# Fitting a nanobody to a DUF4269 domain-containing protein

How can a binder cover a surface where nonpolar side chains sit among acidic and basic ones? It must shield the greasy parts from water while leaving the charges solvated or paired. That is the problem posed by this largely helix-and-loop site on a DUF4269 domain-containing protein from Cytophagales. All structures and binding effects here are computed, not measured.

The target sequence is: MIDFLNLAYLRNGSAPQQLAFRELVHLRLMERLARWDPLLVGTVPIGIDVSGSDLDVICEVDDFEEFAQVVERFYGQQPAFCLTHKKIRDRWCIVASFQGEHFPVELFGQAVPTQGQYAYRHMLVEHRLLEELGDAFRQQIVALKKAGYKTEPAFAKVLGLEGDPYEILLSLEK

The starting nanobody is: QVQLQESGGGLVQPGGSLRLSCAASGTTVSRVNLGWYRQAPGKERELVASIFRSGATFYAESVEGRFTISRDNVKNTLYLQMNSLKPEDTAMYYCRDYFDDSWGQGTQVTVSS

A model of the two together, with the target as the first chain:
């Protein structure tokens, strides 16, 4: 339904989605990160964001030092700028965060094609479930997120799924 | 070495259309991240549209809905379809390979009544 590979849906979407598009343009994120195959993911694209939700941009990054230098050059002066290397699910990644004009921003780099990263795959499954199961399901997810649940655990809880939420949701891919 | 050659520019009336081409060598357009930029006289080069190897696209707000970036893997060519052209679209248009930071020589687009 929505083509998440083209950001036009943000311009015609909810107020937070329109604001997200303006933030991406203002920060020039898609342009400045263009060599790393950037994709916008997370809750804003699928309309389950809550107060304080981030803009999440994932990137395919092989050379972490080069990525870090570019990100620090462009965004190192932004409020709350932080850049860390860490290991998640046995893979090294680089995470930068800072405060934008309208949103907290998180940049995530990993040596995996962006359409193959968990964040994108999760977003696609979550979007499909929101469309198929309708407004009552969406309201349940948002309520859990407002209560402090992270997104994937919230989906697993409402669906009655057991096990690691981040793995079990991927089993629902079509 | 990546080499990029633009073509398809010209003079067109407002409301008209053009399709720009960027022939690539030394790289494969389906495997790299590419963009179209433009530069009007006295102004800085600005992004028009990007296409990523993932298939994702991004457009400048001023061209969204009017321009379409695409690529042809058989011809190894990047395209910019420009519809509903306006005088403010008048500029030299360049293609760019983001990884190698390579640029073409440019093709002129002039929109004039």
């Amino acid at each position: 339904m929505i083509d998440f590979l083209n950001l036009a849906y943000l311009r015609n979407g909810s107020a937070p989605q329109q604001l997200a598009f303006r933030e991406l343009v203002h920060l020039r994120l898609m342009e400045r990160l263009a060599r790393w195959d950037p994709l916008l993911v997370g809750t804003v694209p699928i309309g389950i964001d809550v107060s304080g939700s981030d803009l999440d941009v994932i990137c395919e990054v092989d050379d972490f030092e080069e990525f870090a230098q570019v990100v620090e050059r462009f965004y190192g002066q932004q409020p709350a700028f932080c850049l860390t290397h860490k290991k998640i699910r046995d893979r090294w990644c680089i995470v930068a965060s800072f405060q934008g004009e309208h949103f907290p921003v998180e940049l995530f780099g990993q040596a995996v094609p962006t359409q193959g990263q968990y964040a994108y795959r999760h977003m696609l499954v979550e979007h499909r479930l929101l469309e198929e199961l309708g407004d009552a399901f969406r309201q349940q997810i948002v309520a859990l997120k407002k209560a402090g649940y992270k997104t994937e655990p919230a989906f697993a809880k409402v669906l009655g799924l057991e096990g690691d939420p981040y793995e079990i949701l991927l089993s629902l891919e079509k | 070495q990546v080499q990029l050659q633009e073509s398809g520019g010209g003079l067109v009336q407002p409301g008209g259309s053009l399709r720009l081409s960027c022939a690539a060598s030394g790289t494969t357009v389906s495997r790299v991240n590419l963009g179209w930029y433009r530069q009007a006289p006295g102004k800085e080069r600005e992004l028009v549209a990007s296409i990523f190897r993932s298939g994702a696209t991004f457009y400048a707000e001023s061209v969204e809905g009017r321009f379409t970036i695409s690529r042809d893997n058989v011809k190894n060519t990047l395209y910019l379809q420009m519809n509903s052209l306006k005088p403010e679209d008048t500029a030299m248009y360049y293609c760019r390979d983001y990884f190698d930071d390579s640029w073409g020589q440019g093709t002129q687009v002039t929109v004039s009544s």

Residues are numbered sequentially along each chain, not by an antibody scheme. Each design modifies the parent sequence, meaning the best one so far.

## 1. Y98W

Is Y98W predicted to strengthen or weaken binding? It is predicted to weaken it greatly. In the parent sequence, Y98 of CDR3 rests against the target's loop residues A34 and R35. With tryptophan there, the nanobody cannot be placed reliably on the target. The larger ring may fit poorly, but there are no trustworthy new contacts to confirm this.

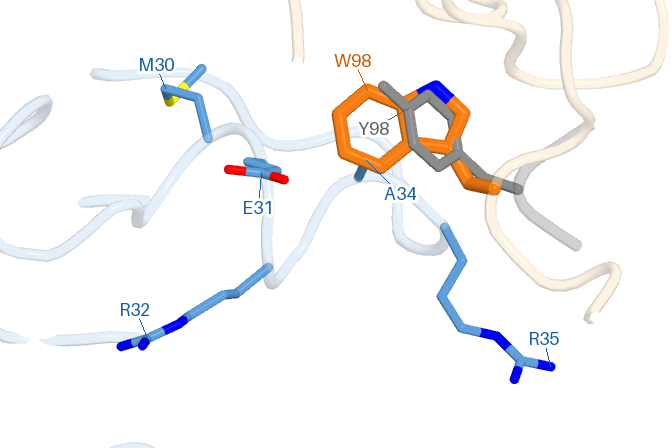
Y98W is overlaid on the parent's pose, with the old side chain gray, the new one orange and target residues, including E31, A34 and R35, blue. Dashes in these pictures mark polar contacts in a single prediction; some don't hold up in repeat predictions, and the text doesn't count them.

## 2. S54H

Is predicted binding lower or higher after S54H? It is lower. S54 in CDR2 hydrogen-bonds to target D37 and, through its backbone, to target Q115. Histidine bonds to Q115 but gives up D37, and the backbone hydrogen bond between binder T57 and target L5 also disappears. A bulkier residue here probably nudges CDR2 out of position.

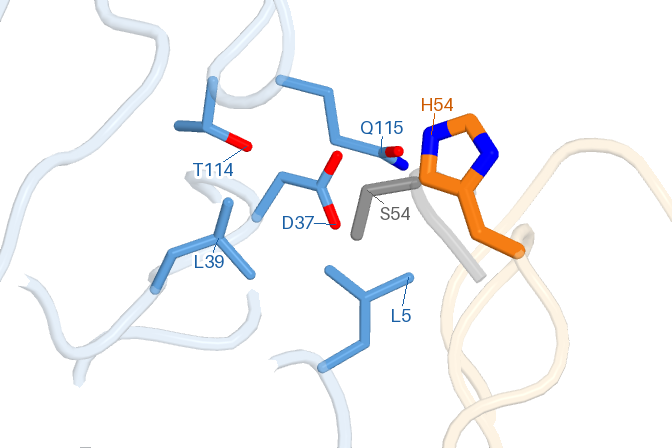
S54H is shown with target L5, D37 and Q115.

## 3. T57I/Y98R

Is T57I/Y98R neutral for modelled binding? No, it is severely detrimental. The parent uses T57 in CDR2 to pair with the backbone of target L5, and Y98 to cover target A34 and R35. The new design has no dependable bound arrangement. Arginine might be repelled by R35, but this design alone cannot assign blame to either replacement.

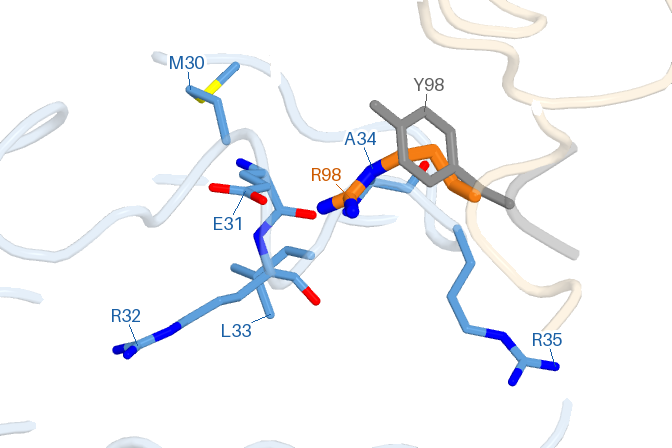
The Y98R replacement is overlaid on the parent's pose near target E31, A34 and R35.

## 4. Y98D

Should we expect Y98D to strengthen or weaken binding? The prediction is a large weakening. An acid beside target R35 may look attractive, yet aspartate lacks the ring that lies against A34 and R35, and no convincing complex emerges. Opposite charge apparently cannot substitute for tyrosine's fit.

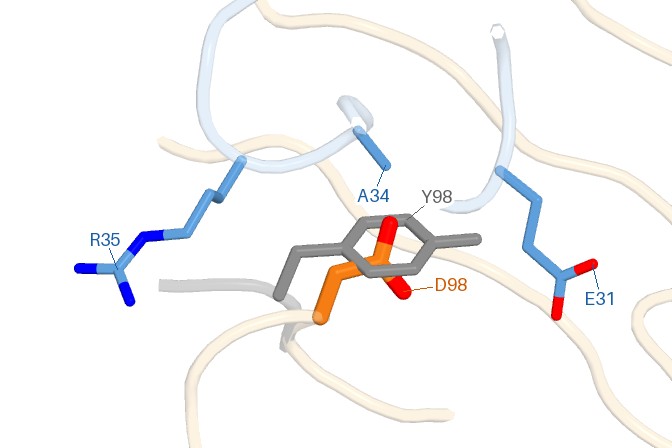
Y98D is superimposed on the parent's pose beside target E31, A34 and R35.

## 5. N33A

Is computed affinity lower or higher after N33A? It is higher, and this design becomes the parent sequence. N33 in CDR1 hydrogen-bonds to the backbone of target A34, whereas alanine simply nestles against that residue. Elsewhere, binder F52 gains contact with target M30 and binder E64 forms a salt bridge with target R11, though binder R53 stops leaning on target D37. The smaller side chain may let the surfaces settle together, outweighing the lost bond.

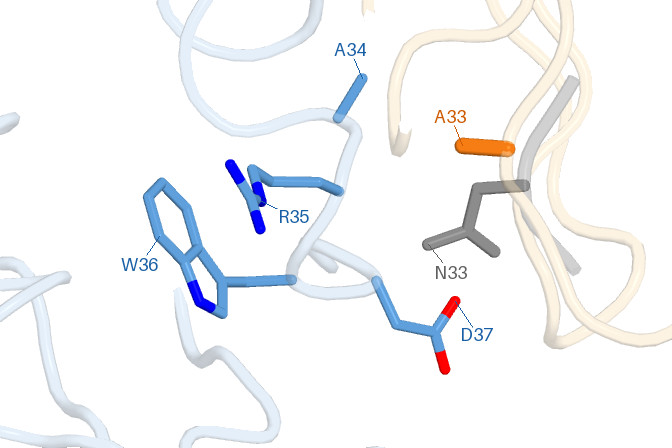
N33A is shown with target A34, R35, W36 and D37.

## 6. T57I

Is T57I alone a neutral change for predicted binding? No, it is detrimental. Isoleucine trades threonine's hydroxyl for hydrocarbon and keeps the backbone hydrogen bond to target L5. Binder R53 even regains contact with target D37, and binder F58 reaches target V25. These contacts do not explain the decline.

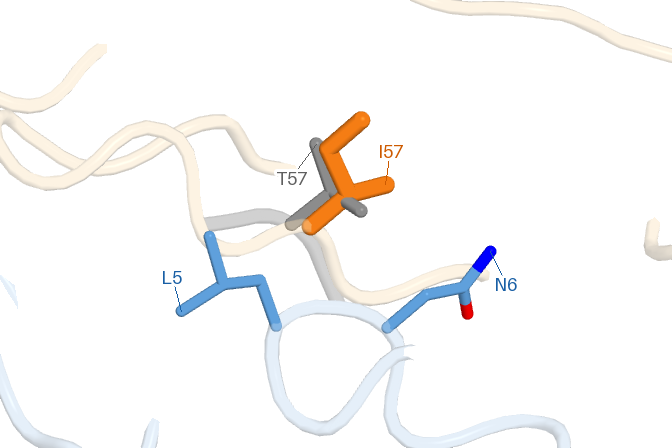
T57I is shown beside target L5 and N6.

## 7. S54W

Is S54W predicted to tighten or loosen binding? It is predicted to loosen it drastically. In the parent, S54 hydrogen-bonds to target D37 through both side chain and backbone, and to target Q115 through its backbone. Tryptophan leaves the nanobody's placement uncertain. Together with the histidine result, this suggests a polar niche with little room for a ring.

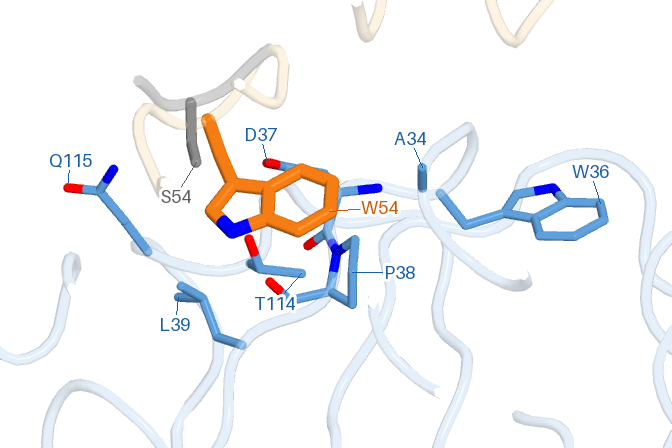
S54W is overlaid on the parent's pose among target D37, P38, L39 and Q115.

## 8. R53I

Is modelled binding lower or higher after R53I? It is much lower. R53 in CDR2 forms a salt bridge with E60 on a target strand. Isoleucine, shorter and uncharged, loses that pairing and only grazes target R35 and D37. This acidic part of the site seems to call for arginine's reach and positive charge.

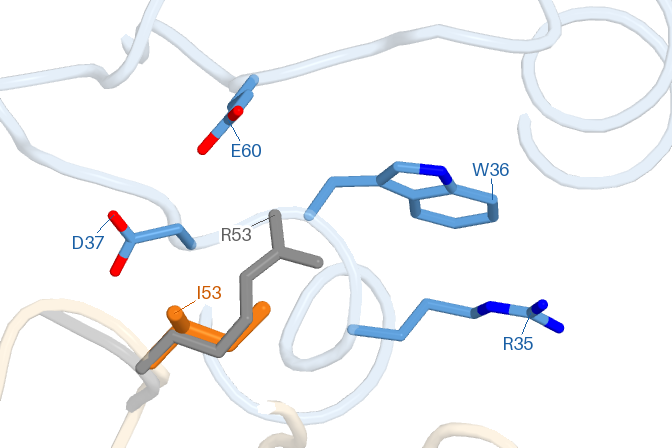
R53I is shown with target R35, D37 and E60.

## 9. T57I/F99N

Is T57I/F99N neutral as far as predicted binding goes? No, it is beneficial, and both replacements enter the parent sequence. Binder position 57 keeps its backbone bond to target L5, and N99 in CDR3 lies against target R35 as phenylalanine does. Because T57I alone sets back the same parent, the gain points to F99N. A small polar amide may suit the charged R35 better than a hydrophobic ring, although no new bond appears.

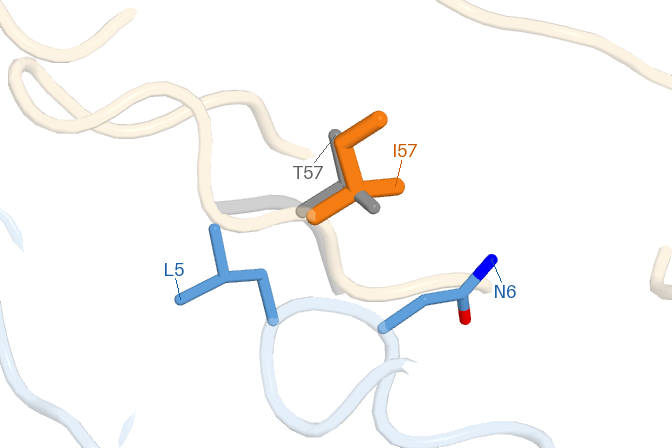
The T57I replacement of this pair is shown beside target L5 and N6.

## 10. I57L

Is I57L expected to strengthen or weaken binding? It is expected to strengthen it, so leucine is carried forward. The backbone bond to target L5 persists, and the binder residue now also touches target N6. Leucine has the same atoms as isoleucine but branches farther from the backbone, a shape that plausibly fits this target loop better.

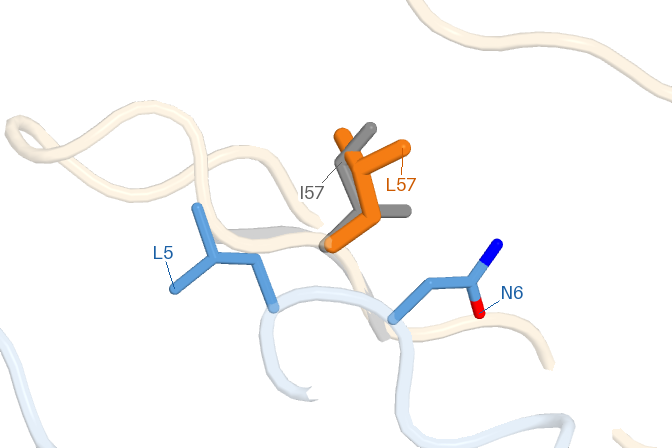
I57L is shown next to target L5 and N6.

## 11. L57F

Is predicted affinity lower or higher after L57F? It is lower. Phenylalanine preserves both the bond to target L5 and the contact with target N6, but the nanobody's framework residue E64 loses contact with target A8. Accommodating the ring may shift the neighboring interface.

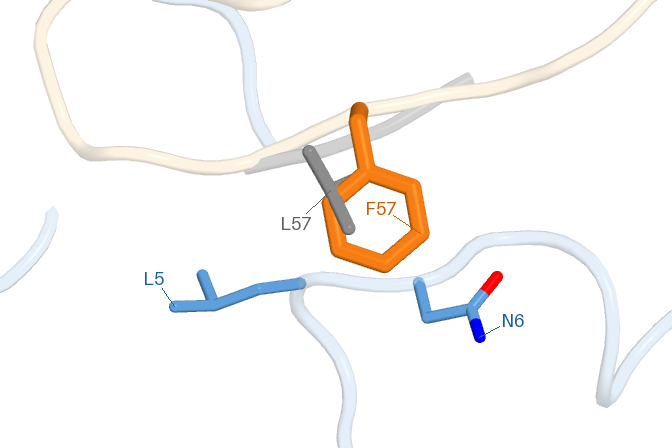
L57F is shown alongside target L5 and N6.

## 12. Y98Q

Does Y98Q leave computed binding unchanged? No, it is detrimental. In the current parent, Y98 sits against target A34, and glutamine does too, so the contacts offer no clear explanation. A flexible amide may cover this spot less well than tyrosine's flat ring.

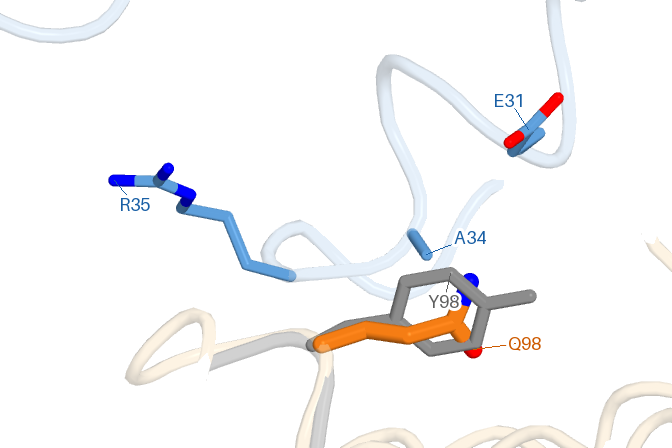
Y98Q is shown with target E31, A34 and R35.

## 13. N99F

Is N99F predicted to strengthen or weaken binding? Restoring the original phenylalanine is predicted to weaken it. Both side chains meet target R35, so the difference presumably lies in their chemistry. This reversal isolates binder position 99 and supports the earlier inference that a smaller polar residue helps there.

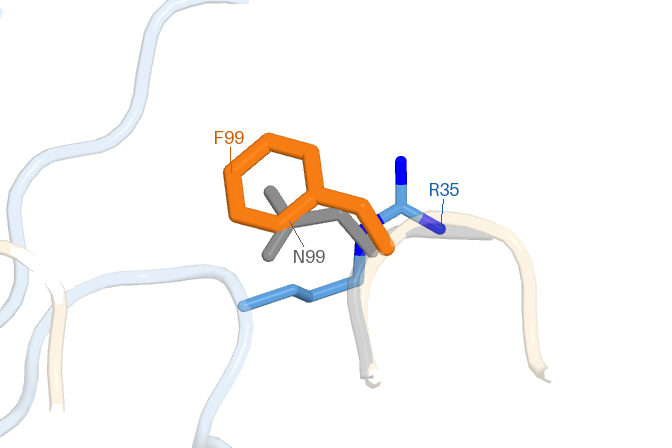
N99F is shown beside target R35.

## 14. Y98S

Does modelled binding fall or rise after Y98S? It falls. Where tyrosine presses against target A34, serine only brushes A34 and R35. Binder R96 also loses its salt bridge with target E31, which suggests that tyrosine helps position the surrounding part of CDR3.

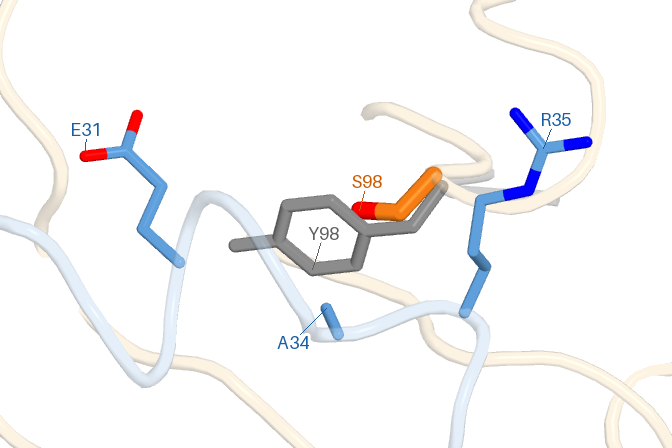
Y98S is shown near target E31, A34 and R35.

## 15. N99D

Is N99D a neutral change for predicted binding? Yes, essentially, and the parent sequence keeps asparagine. Aspartate likewise rests against target R35, without forming a salt bridge. Binder R53 gains a hydrogen bond to the backbone of R35, while binder L57 loses contact with target N6, and these shifts may cancel.

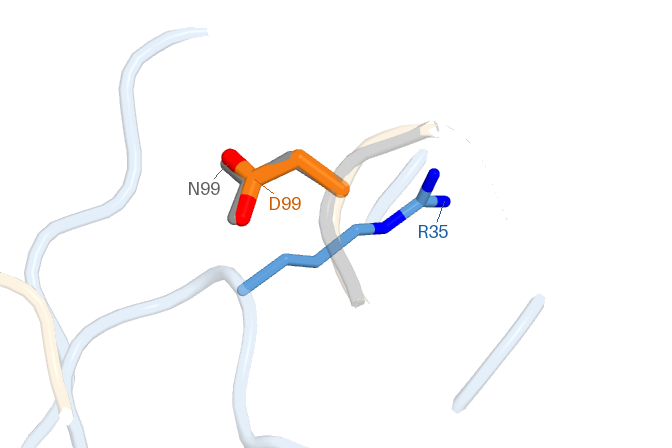
N99D is shown next to target R35.

## What the predictions favor

The best design is N33A/T57L/F99N relative to the start, with far better predicted binding and a confidently modelled interface.

Its sequence is: QVQLQESGGGLVQPGGSLRLSCAASGTTVSRVALGWYRQAPGKERELVASIFRSGALFYAESVEGRFTISRDNVKNTLYLQMNSLKPEDTAMYYCRDYNDDSWGQGTQVTVSS

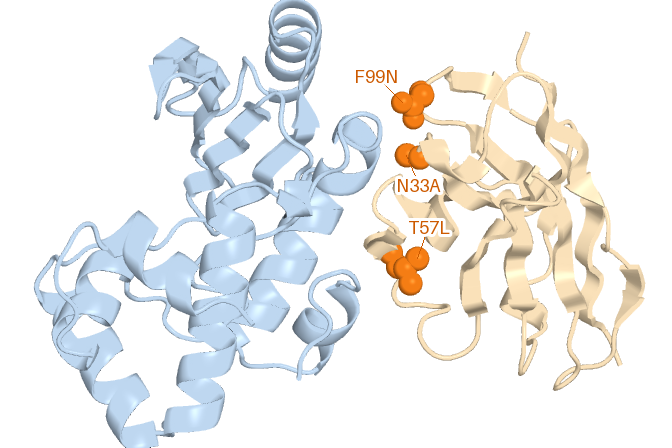
The final complex shows the target in pale blue and the nanobody in pale orange, with the N33A/T57L/F99N side chains as orange spheres.

The predictions favor a binder whose CDR2 supplies much of the interface: a long, positive R53 for target E60, a small, hydrogen-bonding S54 for target D37 and Q115, and leucine at 57 against target L5 and N6. They also favor a small alanine at CDR1 position 33 and tyrosine at CDR3 position 98, both against target A34, with a compact polar residue, asparagine or aspartate, at 99 beside target R35.

Other binder residues match the site's mixed chemistry, though no replacement tests them. F52 covers target M30, A34 and P38, and F58 covers target F21 and V25. Binder Y37, L47 and R96 gather around target E31, while binder E61 and E64 pair with target R11.

The predictions argue against trading the binder's R53 for a short hydrophobic residue, placing rings at 54, using isoleucine or phenylalanine at 57, or returning phenylalanine to 99. At 98, they prefer tyrosine to every alternative tried, whether larger, smaller or charged.